# Shaping a minibinder against a beetle prefoldin subunit

A tryptophan projects from a helix of this target, a prefoldin subunit from Scarabaeidae, beside strands with exposed backbone edges. A 65-residue minibinder lies across both features. All structures and binding outcomes here are computational estimates, and none has been measured.

Target sequence: MNIVDNKIKEYENFLEDVLKKDLREIDIKLNQSVEKYEEWENLQNTIRIWQTLNEKDLKMLVPLGNNINVNATAEDYDKLLVDIGVGCLLEMSFEEALKYSNIRMKVVKKDIDHYRQLAVHVKVKMKLVLLGINELILTK

Starting binder: DNEAFADYDLSDDQKEEIVEKVEEAGGVGLLISVTLEDDDEDEPAYLLIVQSPSGEQSYYVFPKQ

Below, a letter with a number, such as that tryptophan, W50, always means a target residue, while binder residues go by position. Each step modifies the working design, the best one so far.

## Step 1: E to D at position 3, E to L at position 23

Position 3, in a loop, grazes E91, and position 23, in the helix, grazes D83, G87 and L89. Is changing both an improvement or a regression in predicted binding?

Neither; it performs on par and is set aside. The aspartate finds no lasting partner. The leucine settles against all three neighbours, but contacts with L81 and A74 fade elsewhere, perhaps offsetting this.

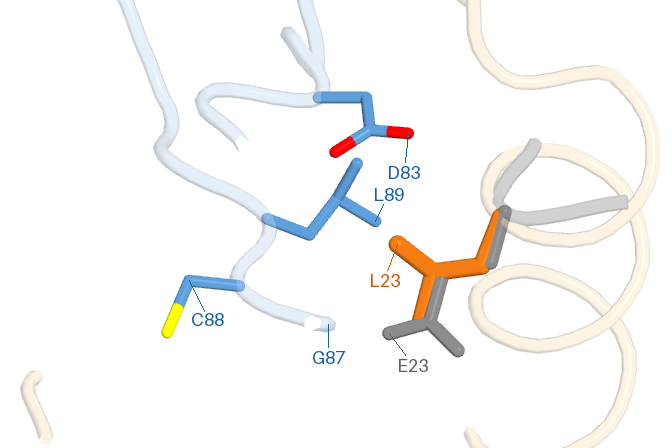
E to L at position 23 near D83, G87 and L89, with the old side chain gray, the new one orange and target residues blue. These views use one predicted model apiece and draw its polar contacts as dashes; the text counts only contacts that most of the models share.

## Step 2: L to I at position 30, L to A at position 47

The first-strand leucine at 30 rests on W50, Y77 and L80, and the second-strand leucine at 47 on V62. Does this pair of substitutions enhance predicted affinity?

No, it diminishes it, and both leucines stay. Isoleucine keeps the old partners and adds F94, while alanine no longer reaches V62. That lost hydrophobic contact is a plausible cause, though neither change is isolated.

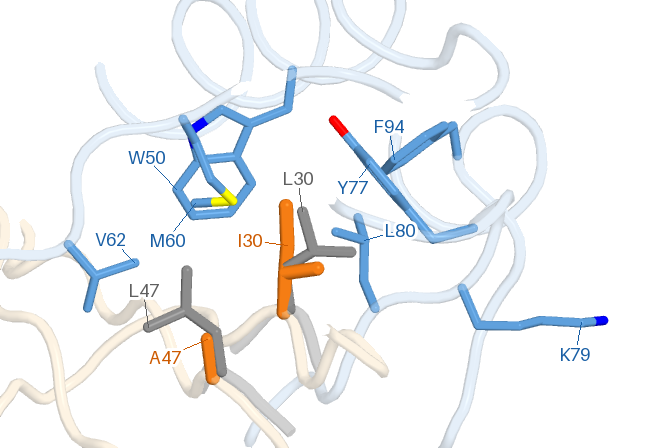
L to I at position 30 and L to A at position 47, with W50, V62, Y77, L80 and F94.

## Step 3: E to L at position 37, Q to K at position 57

The loop glutamate lies against N71 and shares a backbone hydrogen bond with it; the third-strand glutamine only brushes T46 and W50. How does this variant compare with the working design?

It is predicted to fall far short and is dropped. No reliable bound arrangement emerges, so contacts cannot explain the loss.

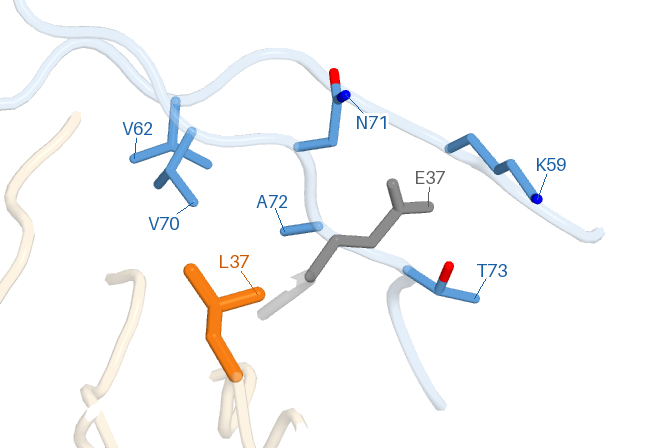
E to L at position 37, laid onto the earlier design's pose, near V70, N71 and A72.

## Step 4: A to H at position 4, T to S at position 35

The loop alanine touches E91, and the first-strand threonine pairs its backbone with T73. Does modelled binding improve or regress?

It stays about level, so the working design stands. Histidine meets L81 instead, and serine keeps the T73 bond, as expected of an interaction made by the main chain.

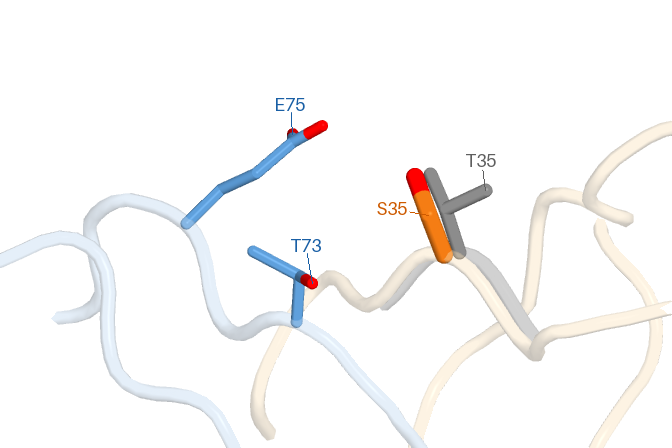
T to S at position 35, beside T73 and E75.

## Step 5: I to M at position 32, L to H at position 47

The first-strand isoleucine sits against A74 and Y77, and the leucine against V62. Is predicted affinity enhanced?

No, it is lower, and the pair is discarded. Methionine holds only Y77, and histidine hardly reaches V62. Thinner hydrophobic packing probably outweighs a new salt bridge from position 37 to K59.

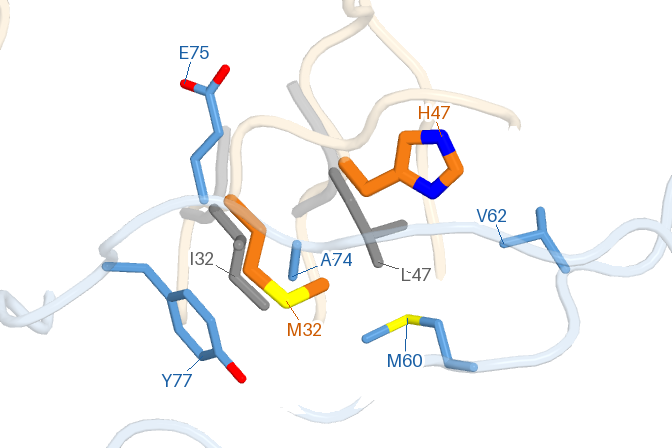
I to M at position 32 and L to H at position 47, with V62, A74 and Y77.

## Step 6: A to P at position 4, E to L at position 23

Again the alanine touches E91, and the glutamate skims D83, G87 and L89. How does this combination compare in expected affinity?

It outperforms the working design and replaces it. Leucine packs against those three residues and removes a negative charge near D83. Proline makes no stable contact but may stiffen its loop. The same leucine brings no gain in step 1, so it cannot take sole credit.

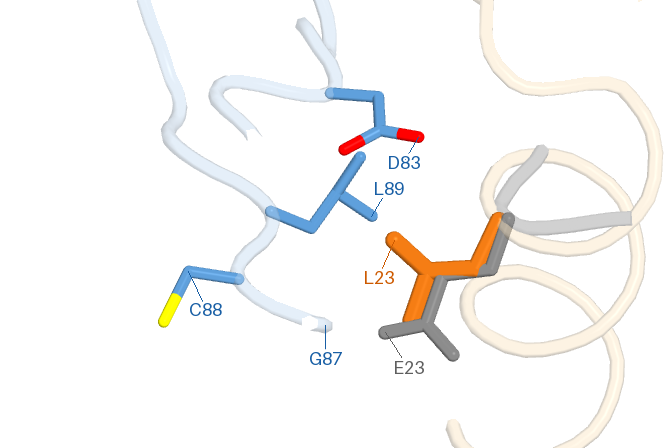
E to L at position 23, with D83, G87, C88 and L89.

## Step 7: I to N at position 32, T to V at position 35

The isoleucine contacts A74 and Y77, while the threonine bonds to the T73 backbone. Is the modelled result an improvement or a regression?

A regression, so neither is kept. Valine preserves the backbone bond and adds E75, but asparagine leaves both partners for D78. A polar amide likely suits this hydrophobic spot poorly.

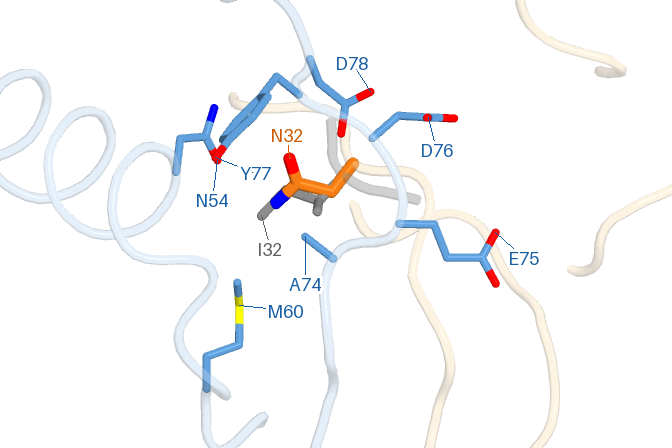
I to N at position 32, near A74, Y77 and D78.

## Step 8: V to I at position 28

This first-strand valine nestles among L43, W50 and V82. Does an extra carbon enhance predicted affinity?

No, it is comparable, and valine stays. Isoleucine also reaches T46 and I47, so there appears to be room, though the added contacts yield no clear benefit.

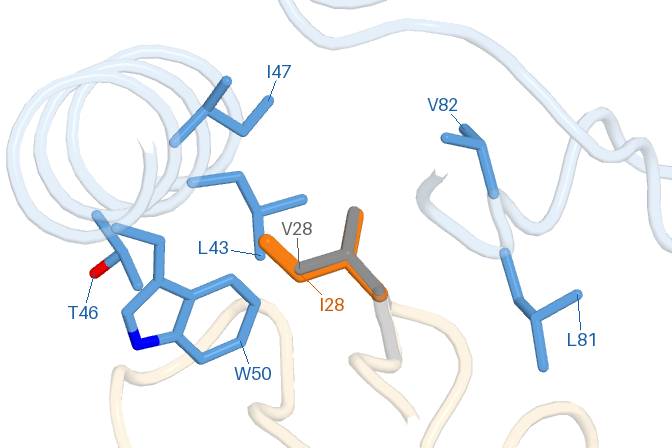
V to I at position 28, among L43, T46, I47, W50 and V82.

## Step 9: I to H at position 18, V to T at position 34

The helix isoleucine grazes L81, and the first-strand valine rests on A74. How does the variant compare?

Its predicted binding is far weaker, and it is rejected. Histidine has no steady partner, and threonine trades A74 packing for a hydrogen bond to the T73 backbone. Position 36 also loses V70. Added polarity may unsettle the strand or the binder's own fold.

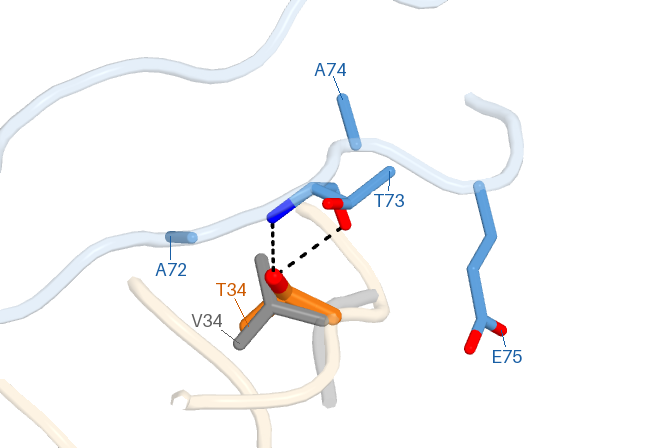
V to T at position 34, beside T73 and A74.

## Step 10: V to S at position 22, L to F at position 30

The helix valine covers L81 and L89, and the leucine meets W50, Y77 and L80. Does computed binding improve or regress?

It regresses sharply, leaving the working design unchanged. Serine retains only L89. Phenylalanine gains T46 and F94 but loses Y77, and position 28 slips off W50. Either an uncovered L81 or crowding by the ring could be responsible.

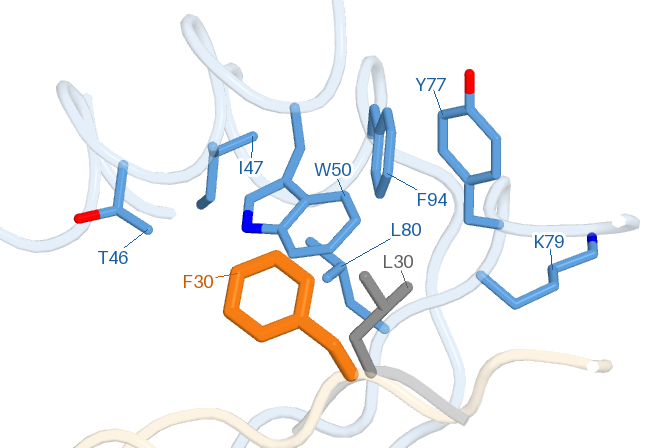
L to F at position 30, among T46, W50, Y77, L80 and F94.

## Step 11: V to L at position 19, L to V at position 36

The helix valine touches L89, and the first-strand leucine touches V70. Do these substitutions enhance expected affinity?

No, it is greatly diminished, and they are dropped. Both new residues keep the same partners, and position 23 loses D83. Such modest contact changes do not explain so large a fall.

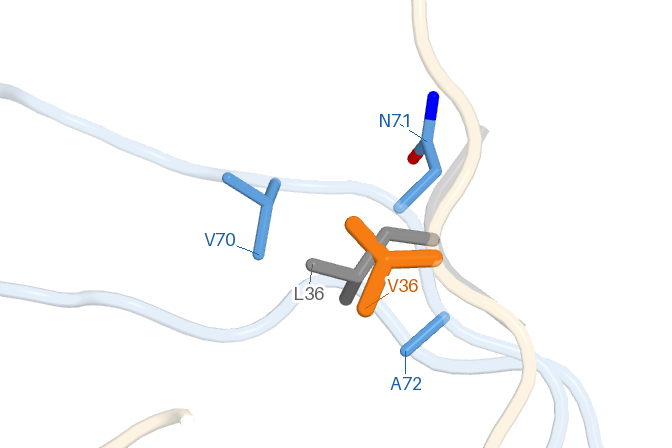
L to V at position 36, near V70, N71 and A72.

## Step 12: V to A at position 28

How does the design fare when the valine between L43, W50 and V82 is trimmed?

It falls short in predicted affinity, so valine remains. Alanine keeps L43 and V82 but loses W50. Since isoleucine is tolerated, this position seems to need enough bulk to reach the tryptophan.

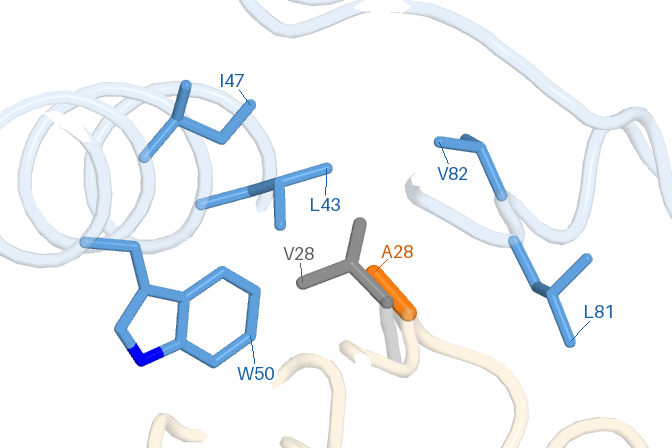
V to A at position 28, with L43, W50 and V82.

## Step 13: L to A at position 30, Y to F at position 59

The leucine spans W50, Y77 and L80, and the third-strand tyrosine lies on P63. Is this an improvement or a regression in modelled binding?

A large regression, and it is not adopted. Phenylalanine keeps P63 and adds V62, whereas alanine holds only W50. An underfilled pocket at position 30 is the likelier cause, though the pair leaves this unproven.

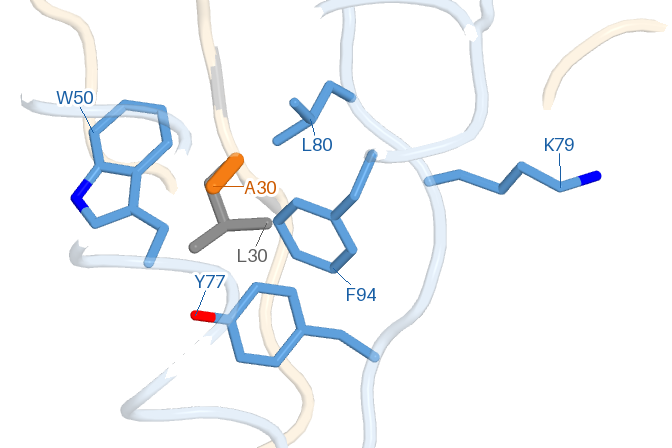
L to A at position 30, with W50, Y77 and L80.

## Step 14: I to F at position 49

This second-strand isoleucine leans on W50. Does an aromatic ring enhance predicted affinity?

No, it reduces it, and isoleucine stays. Phenylalanine still touches W50, and hydrogen bonds to the N42 and P63 backbones appear elsewhere. The contacts do not account for the decline; the ring may simply fit less well.

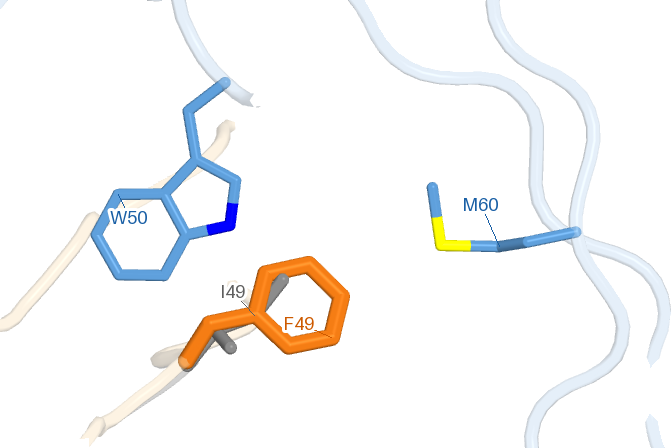
I to F at position 49, near W50 and M60.

## Step 15: F to L at position 5

The loop phenylalanine rests on L81. How does leucine compare?

It is predicted to bind better and joins the working design. It keeps L81 and gains a backbone hydrogen bond to E91, while the tyrosine at position 8 also bonds to E91. The smaller side chain may let the loop settle closer.

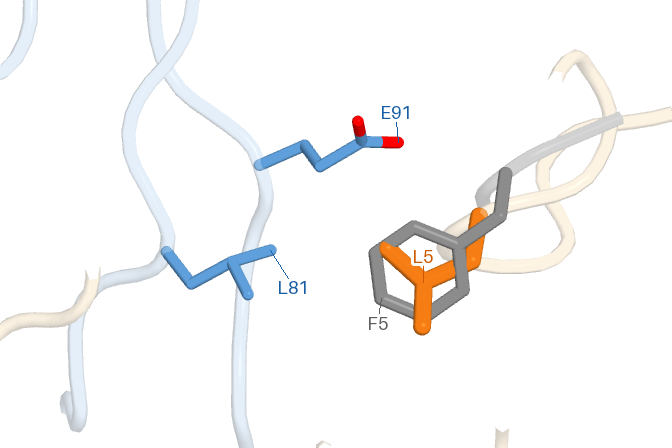
F to L at position 5, with L81 and E91.

## Step 16: E to Y at position 3, L to K at position 47

The glutamate has no steady partner, and the leucine now contacts M60 and V62. Does predicted binding improve or regress?

Neither; it is on par, and the pair is set aside. Tyrosine also finds no partner. Lysine lies along M60 and hydrogen-bonds to the L61 backbone. Its long chain may stand in for leucine in a way that alanine and histidine do not.

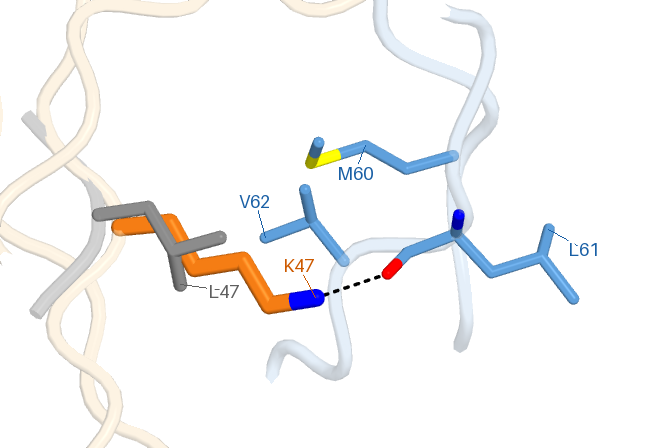
L to K at position 47, with M60, L61 and V62.

## Step 17: V to W at position 19, V to I at position 28

The helix valine touches L89, and the strand valine meets L43, W50 and V82. Does enlarging both enhance predicted affinity?

Yes, and both are carried forward. Tryptophan spans L81 and L89, while isoleucine adds T46, I47 and L80, although position 30 loses L80. Isoleucine alone makes little difference in step 8, which suggests that the broad ring contributes, by itself or in combination.

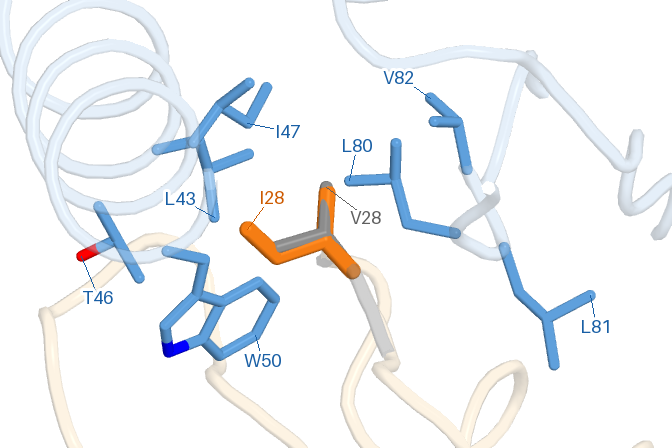
V to I at position 28, among L43, T46, I47, W50, L80 and V82.

## The resulting design

The best design comes from step 17, with a confidently modelled interface and far better predicted binding than the start. It carries proline at position 4, leucine at 5 and 23, tryptophan at 19 and isoleucine at 28.

Final binder: DNEPLADYDLSDDQKEEIWEKVLEAGGIGLLISVTLEDDDEDEPAYLLIVQSPSGEQSYYVFPKQ

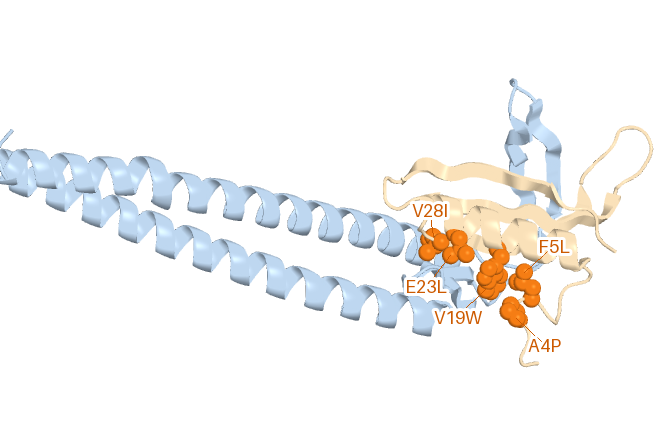
The whole final complex, with the target pale blue, the binder pale orange and side chains that differ from the start as orange spheres.

## What does this target want from a binder?

The predictions favor an extended segment, positions 27 to 37, whose backbone pairs with D83, L81, E75, T73 and N71. Its side chains supply hydrophobic packing: valine or isoleucine at 28 and leucine at 30 against W50, isoleucine at 32 against A74 and Y77, valine at 34 on A74 and leucine at 36 on V70. Isoleucine suits position 49, also beside W50, and position 47 appears to need a long side chain, leucine or lysine, near M60 and V62.

Around L81 and L89, the models favor a nonpolar cover of leucine at 5, tryptophan at 19, valine at 22 and leucine at 23, with proline at 4 in the loop.

They argue against alanine at 28 and phenylalanine at 49. With less certainty, because these come from paired substitutions, they disfavor shrinking 30, 36 or 47, a ring at 30, polar residues at 18, 22, 32 or 34, and leucine at 37 together with lysine at 57. Extra contacts alone do not reliably improve predicted binding.